# Fitting an antibody Fv to a helix-and-loop surface of an imine deaminase

The chemical problem at this site is that charged and nonpolar groups share one surface. The target, a bacterial reactive intermediate/imine deaminase, presents helices and an adjoining loop where glutamates and arginines lie among prolines and phenylalanines. A binder has to cover the nonpolar patches while leaving polar groups with either a partner or access to water.

All structures and binding effects here come from a prediction model, not from laboratory measurements.

Target: MGHKGWTSKVAGPAIGPYRQATEAGGVVYLSGQLALDEAGNLMNGTVAEQTRKALERAQSLLREGGLTLADVVKATVFLTDLKTFPEMNGVYAEFFPQDPPSRSTIQVAGLPKGGAVEIELLARRPGS

Starting Fv: VH: QVQLVQSGAEVKKPGSSVKVSCKASGYTPTYLSYSWVRQAPGQGLEWMGRIFHHVDGSNYAQKFQGRVTITADKSTSTAYMELSSLRSEDTAVYYCARREYDSSTGETSEYWGQGTTVTVSS VL: QSVLTQPPSASGTPGQRVTISCSGSSSNMEWTLVNWYQQLPGTAPKLLIYDNKRRPRGVPDRFSGSKSGTSASLAISGLQSEDEADYYCAALGDDGTTFVFGGGIKLTVL

Here is the predicted structure of the unmutated complex.
């Protein structure tokens, strides 16, 4: 069976062999989101600023698929420096004020384009 | 410069409800939240809850869950806090605060209303 | 559902530097951002420091914040009589979504 795939204006097209969002069996899988502008360039900034942009992009992908952040059931946060967890988490809490998803947060050796934060979301389509 | 003006003082009987308004003037950024904080006479600050505009969601301190409802009307730039099943220990000054993030400068601002005295007496 | 602990009072004389503390229990304090509020008598609170150490526009640089481990500090250099106020720390609770205030500390300027 094939997978439905899409993107959004804010998240822009994939810049490699992946889709920004795919859906199978009522589960929506988002590619990990970096703090990229619509042209795919990293928007340099603090971890807080990069977290906000990454979550804006993820939110736009969910909305394009007819979902909201309230439909997210799992989040994975990749940081290049775990000492920046408070900056990430402060912004993250503004996007998940109610019934937040399960979450993993880990430190990685590096992220594409020199990013400081990458966020991957899994959502469940309501009624499935 | 944002200014928050709250509704006037209220005297309530136990078991009733109160709804306090908080009207903002001036510029409205994309990222903002309204928080409600109360202070009983001679006591410290107590956080009640907040509502976020960018995700249209709210959360409440566990103590107030089920009794408090925080809403915002974007067309009038007004936030509301409603507290039900009032008792004498709810006598306090109730403050609204609006926290804003300016994505162009990366700066945070926070503005507070003047407070609303709610007195609950039998 | 964390508790933020502050001593009930502190004092200093004009021109001195004072440090006001805020401690988390064995909770998530180490992993959260601390805000500081000043409340002058009879007035609404004012945000003094956010995100551990950042100052909003209009707050003088003689106010500074820091955090180490489970303890946060507000330092006031060049103490002035108008600094006599209640000071509160605030942070996300253990649920990571709701906020908690410390009990507050009354600063007296002698």

H: and L: mark the binder's heavy and light chains, and residues without a prefix belong to the target. Numbering is sequential along each chain rather than by an antibody scheme. Each round is compared with the parent, the best design up to that point.

## The heavy-chain loops and their light-chain neighbours

Round 1 tests H:H54V in CDR-H2, where the histidine rests against Glu94 and Phe95 and hydrogen-bonds to the Glu94 backbone. Introduce this mutation and what you get is a steep decline in predicted binding. The variant cannot be placed reliably on the target. Valine has neither a flat ring nor a side chain that can hydrogen-bond, so it probably gives up both roles.

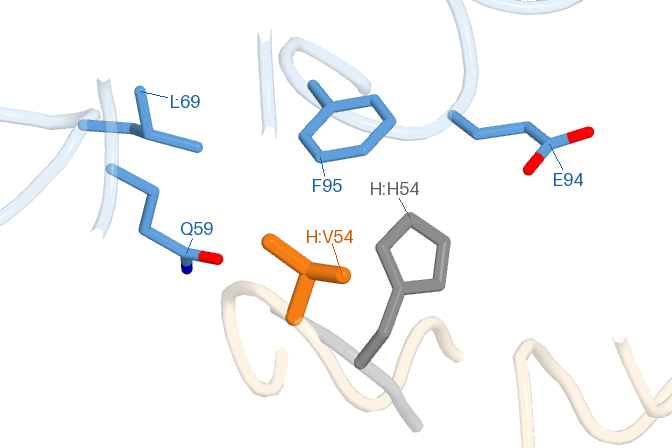
H:H54V beside Gln59, Leu69, Glu94 and Phe95, with the old side chain in gray, the new one in orange and target residues in blue. Dashes in these pictures mark polar contacts in a single prediction; the text follows the consensus of the predictions, so the two can differ.

Round 2 makes L:T32N in CDR-L1, where the threonine only grazes Pro86. When introduced into this binder, it improves predicted binding, and the variant becomes the parent. L:Asn32 hydrogen-bonds to Asn89, although H:Tyr31 stops packing against Glu56. The amide likely reaches a polar partner that the shorter threonine cannot.

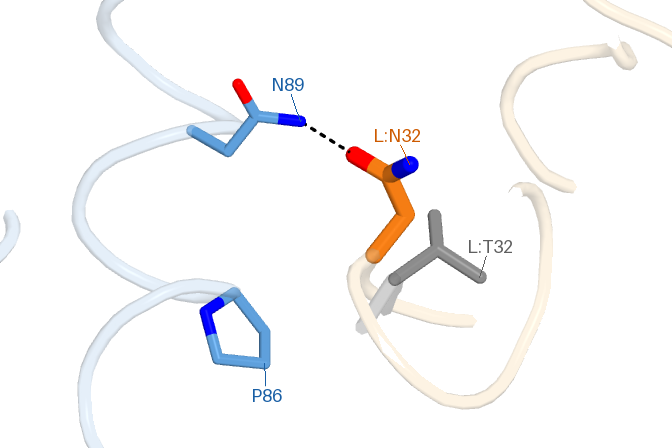
L:T32N with target residues Pro86 and Asn89.

Round 3 combines H:G57Y + L:L92V. The glycine sits lightly against Pro97 and Gln98, and the leucine against Asn89 and Ala93. As a result of the pair, much of the predicted affinity is lost. No dependable complex emerges. Tyrosine may crowd the target loop, or valine may support CDR-L3 less well, but the effects cannot be separated.

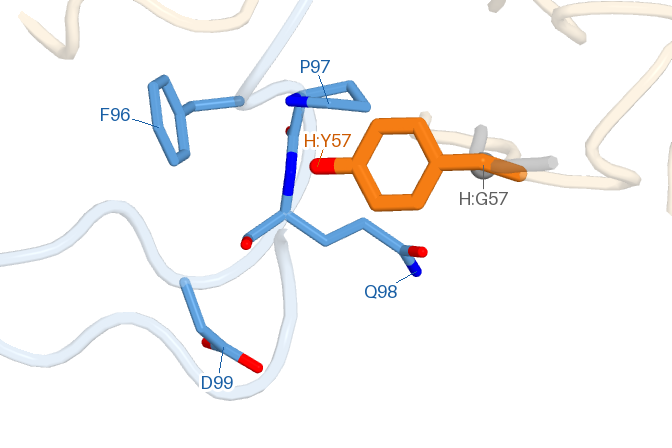
H:G57Y laid onto the parent's pose, near Phe96, Pro97, Gln98 and Asp99.

Round 4 tries H:Y31K + H:H54E + L:N32Y. H:Tyr31 lies against Arg52 and Phe95 and hydrogen-bonds to Glu56. H:His54, besides holding Glu94 and Phe95, now bonds through its backbone to Gln59 and Arg63, while L:Asn32 bonds to Asn89. Introduce all three and computed binding falls sharply. The pose is too uncertain to read. Glutamate beside Glu94 could be repulsive, though any of these replacements might do the damage.

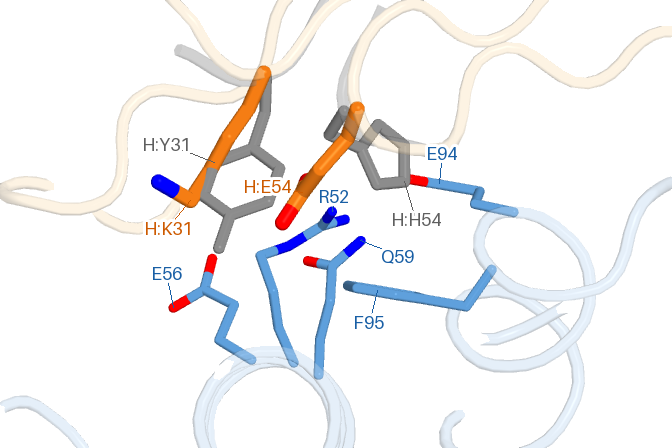
H:H54E and H:Y31K among Arg52, Glu56, Gln59, Glu94 and Phe95.

## The Glu49–Glu56 helix and the Pro97 loop

Round 5 brings H:T30R + H:S103E + H:G106S. The threonine and serine have no consistent target contact, and the glycine just brushes Glu49. Together these mutations improve modelled binding, and all are carried forward.

H:Arg30 forms a salt bridge with Glu56, and H:Ser106 both hydrogen-bonds to Glu49 and packs against it. Giving these carboxylates partners plausibly explains the gain. H:Glu103, however, puts a negative charge near Glu56, so it may be a passenger or even a cost.

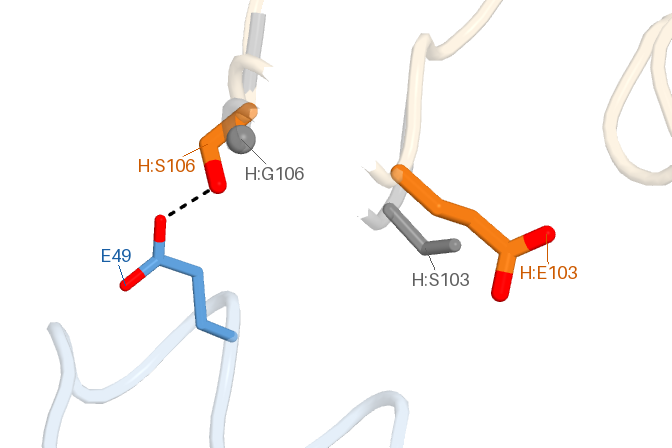
H:G106S and H:S103E, shown with Glu49.

Round 6 pairs H:F52Y + H:S106G, changing a ring that lies against Glu94 and Pro97 and removing the new partner for Glu49. As a result, predicted affinity is lost. Tyrosine keeps the ring's contacts, but glycine hardly reaches Glu49, and the H:His54 backbone bond to Gln59 disappears. This fits a useful role for the serine, without clearing the tyrosine of blame.

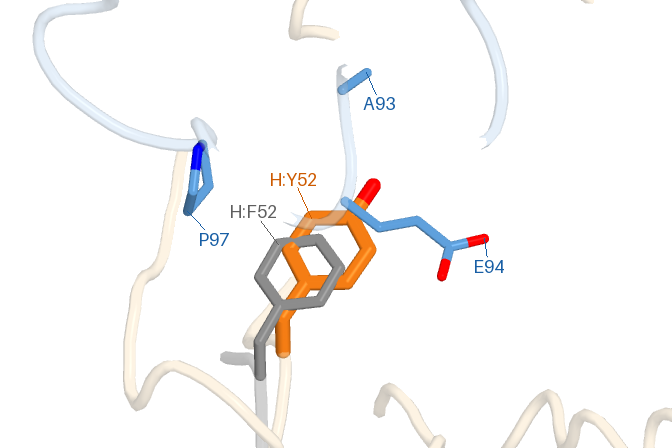
H:F52Y next to Ala93, Glu94 and Pro97.

Round 7 tests H:S58K + H:S106D. In the parent, H:Ser58 skims Pro97 and Gln98, while H:Ser106 bonds to Glu49. Introduce these and you get a large decline in expected binding, with no trustworthy pose. Repulsion between aspartate and Glu49 is a reasonable suspect, although the lysine may also contribute.

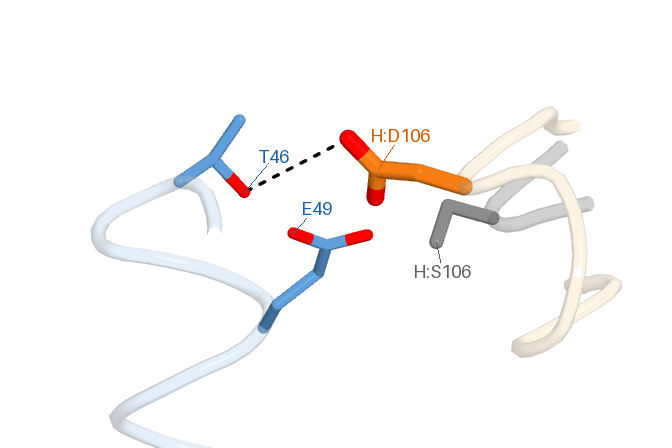
H:S106D near Thr46 and Glu49.

Round 8 makes H:R30F + H:G57N, replacing the arginine paired with Glu56 and the glycine at the edge of Pro97 and Gln98. In this binder, the combination severely impairs predicted binding. The model settles on no clear arrangement. Phenylalanine cannot form the salt bridge, and asparagine may not fit a turn shaped around glycine.

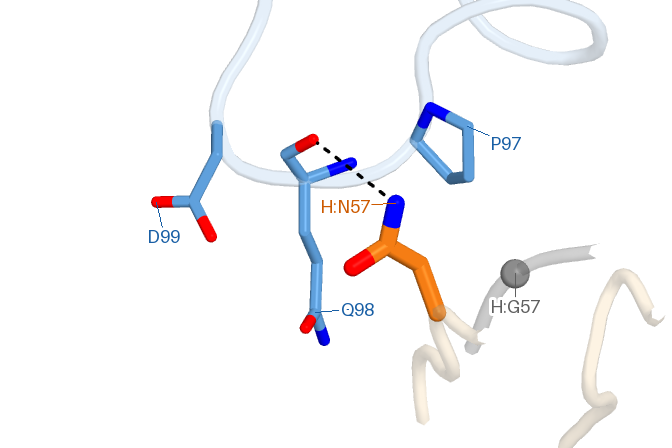
H:G57N alongside Pro97, Gln98 and Asp99.

## Along the helix from Pro86 to Glu94

Round 9 tries L:G96Y in CDR-L3, where the glycine makes marginal contact with Ala93. As a result of this mutation, computed affinity drops. The tyrosine only brushes Asn89 and Ala93, and L:Asn32 loses its hydrogen bond to Asn89. The ring seems to disturb a useful neighbour while adding little packing of its own.

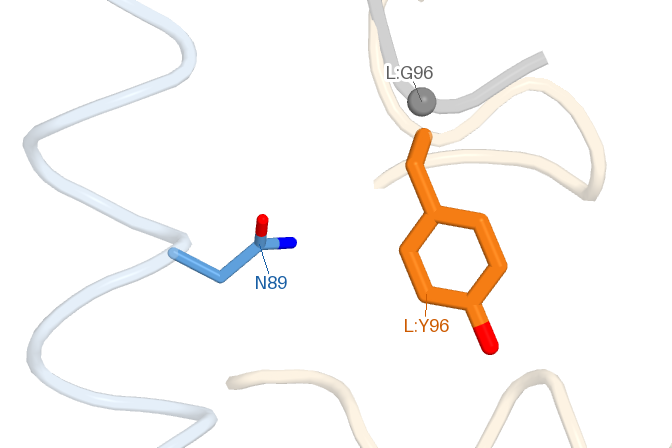
L:G96Y with target residue Asn89.

Round 10 combines H:S106T + L:L33H. The serine engages Glu49, and the leucine rests on Pro86 and Glu87. Introduce both and what you get is a decline in predicted binding. Threonine and histidine preserve those interactions, including the hydrogen bond to Glu49, so the contacts do not explain the result.

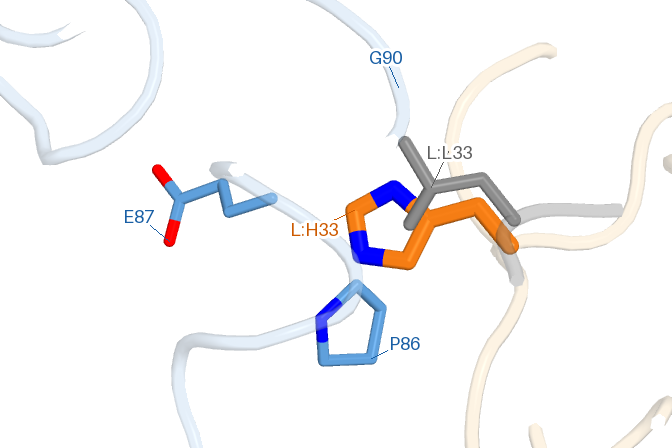
L:L33H beside Pro86, Glu87 and Gly90.

Round 11 makes H:F52H alone, at the ring covering Glu94 and Pro97. When introduced into this binder, it greatly impairs modelled binding. Histidine still meets both residues, but H:Asn59 loses its hydrogen bond to the Pro97 backbone. A smaller, more polar ring probably covers the proline less well and may shift the neighbouring part of CDR-H2.

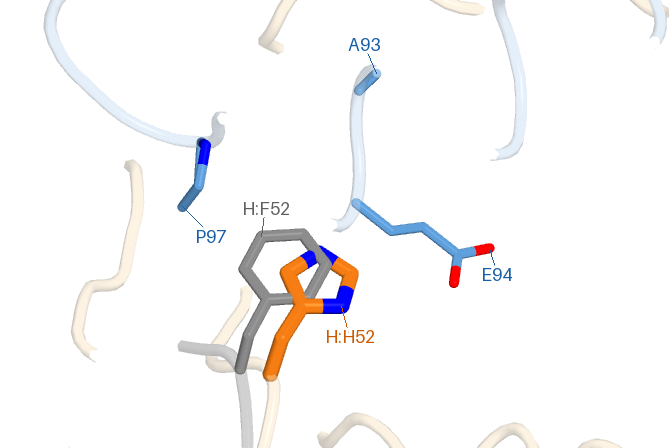
H:F52H against Ala93, Glu94 and Pro97.

Round 12 tests H:F52T + H:S106N + L:L33I, whose parent residues contact Glu94 and Pro97, Glu49, and Pro86 and Glu87, respectively. As a result of the set, a great deal of predicted affinity is lost.

Threonine scarcely reaches its partners, asparagine touches Glu49 without a hydrogen bond, and isoleucine keeps only Pro86. H:His54 trades its packing on Glu94 and its bond to that backbone for a bond to the side chain, while H:Arg50 gains one to the Ala93 backbone. The new bonds apparently cannot make up for a looser fit.

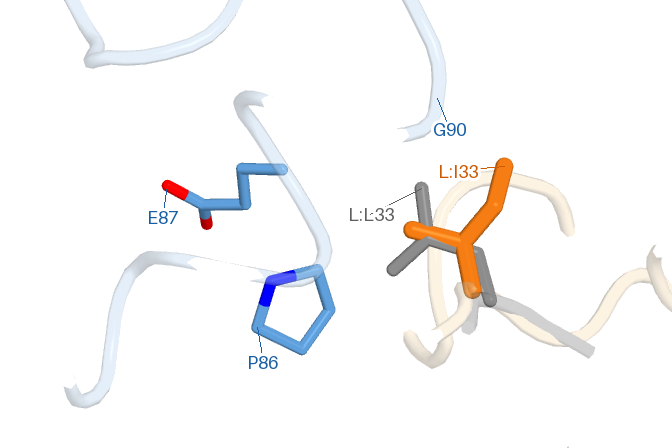
L:L33I near Pro86, Glu87 and Gly90.

## The CDR3 loops

Round 13 tries L:L92G, at the leucine that lightly touches Asn89 and Ala93. Introduce it and predicted binding declines steeply, leaving no reliable pose. Such faint contacts do not account for so large an effect. The leucine may instead help shape CDR-L3, which glycine would leave more flexible.

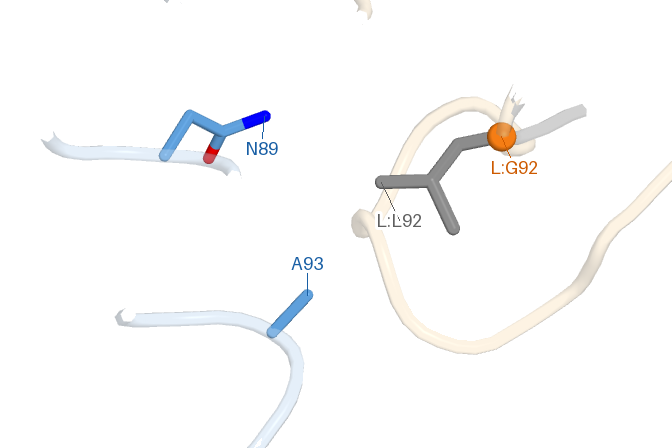
L:L92G laid onto the parent's pose, with Asn89 and Ala93.

Round 14 pairs H:S104K + L:F99V, both at positions without steady target contact. When introduced into this binder, they improve predicted binding, and both pass into the new parent. Neither new residue makes steady contact either, so there is no direct explanation. Lysine might offset the charge of H:Glu103, or valine might alter packing within the Fv.

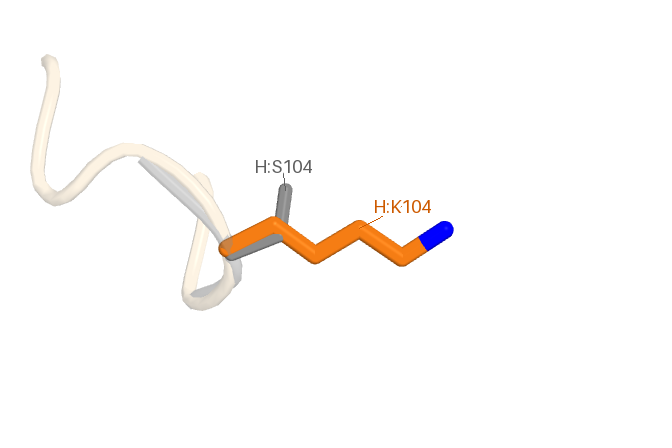
H:S104K, with no target residue close enough to be drawn.

## Around Phe95 and Phe85

Round 15 brings H:H54W + H:V55S + L:L92W. H:His54 links Gln59, Arg63, Glu94 and Phe95, H:Val55 sits against Phe95 and Pro97, and L:Leu92 grazes Asn89 and Ala93. As a result of these mutations, computed affinity falls a long way. The complex cannot be modelled with confidence. Either tryptophan may be too bulky, and serine would offer less nonpolar cover than valine.

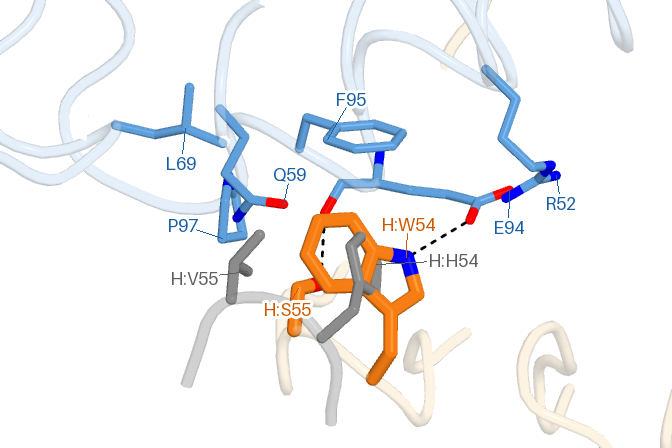
H:H54W and H:V55S among Arg52, Gln59, Leu69, Glu94, Phe95 and Pro97.

Round 16 tests H:N59W + L:W31M. The asparagine lies against Pro97 and hydrogen-bonds to its backbone, while L:Trp31 rests on Phe85. Introduce the pair and you get a major decline in predicted binding, without a credible pose. Losing the amide's backbone bond, the aromatic pairing with Phe85, or both could be responsible.

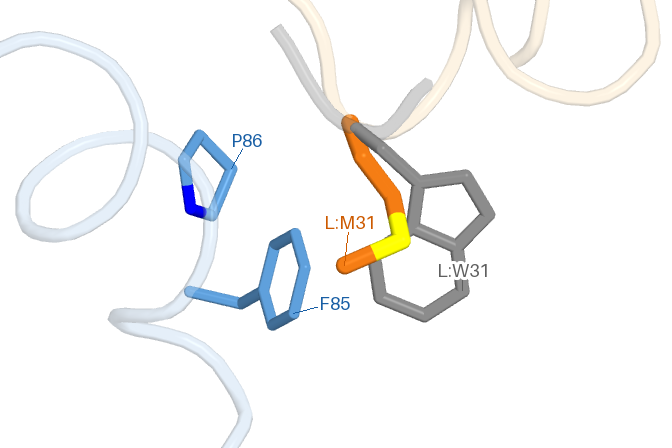
L:W31M laid onto the parent's pose, beside Phe85 and Pro86.

Round 17 makes L:L33Q, at a leucine that in this parent packs against Pro86. When introduced into this binder, it impairs expected binding. Glutamine keeps the proline contact and even adds a hydrogen bond to the Glu87 backbone. That bond probably does not repay the cost of stripping water from an amide where a nonpolar side chain sat.

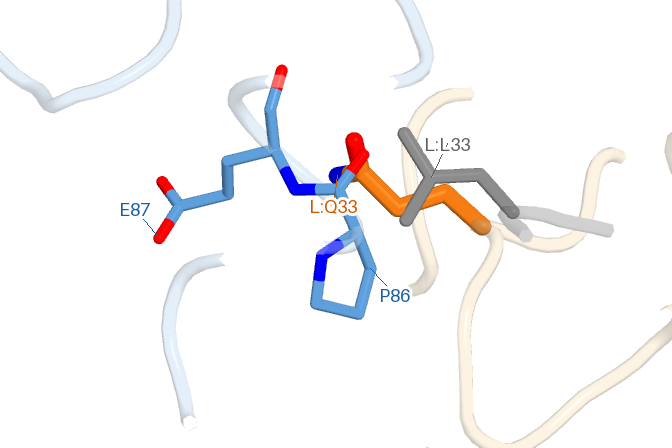
L:L33Q with Pro86 and Glu87.

## The whole interface

The best design is the parent from round 14, carrying H:T30R + H:S103E + H:S104K + H:G106S + L:T32N + L:F99V. Its predicted binding is far better than that of the starting Fv, although confidence in the modelled interface is only moderate.

Final Fv: VH: QVQLVQSGAEVKKPGSSVKVSCKASGYTPRYLSYSWVRQAPGQGLEWMGRIFHHVDGSNYAQKFQGRVTITADKSTSTAYMELSSLRSEDTAVYYCARREYDEKTSETSEYWGQGTTVTVSS VL: QSVLTQPPSASGTPGQRVTISCSGSSSNMEWNLVNWYQQLPGTAPKLLIYDNKRRPRGVPDRFSGSKSGTSASLAISGLQSEDEADYYCAALGDDGTTVVFGGGIKLTVL

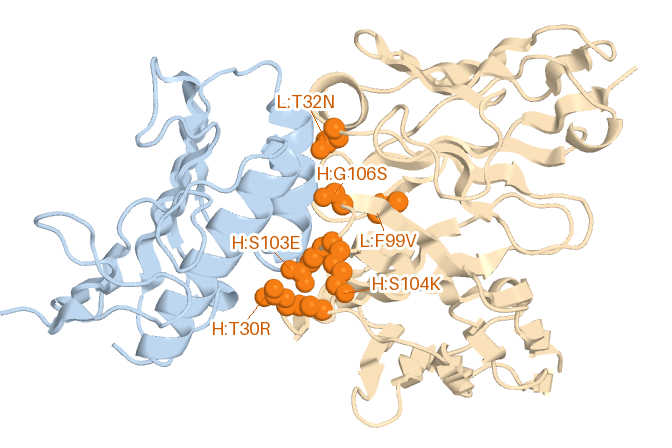
The final complex, with the target in pale blue, the binder in pale orange and side chains that differ from the start as orange spheres.

The predictions favor a close-fitting CDR-H2 over Glu94, Phe95 and Pro97. That means a nonpolar ring at H:Phe52, a ring that can hydrogen-bond at H:His54, a small hydrophobe at H:Val55 and an amide at H:Asn59. Single mutations support the first two, while the others rest on contacts and combined mutations. Further packing comes from H:Tyr31 and H:Tyr101 on Arg52, L:Trp31 on Phe85, L:Leu33 on Pro86 and L:Thr97 on Pro100.

Around that packing, they favor matched polar partners: L:Asn32 for Asn89 and, less cleanly isolated, a positive H:Arg30 for Glu56 and a small hydroxyl at H:Ser106 for Glu49.

They argue against making the proline-facing H:Phe52 and L:Leu33 more polar, stripping the side chain from L:Leu92, or putting a large ring at L:Gly96. More tentatively, avoid enlarging H:Gly57 or placing acids at H:54 and H:106, which face target glutamates. On this surface, a new hydrogen bond looks most useful when the existing nonpolar cover stays in place.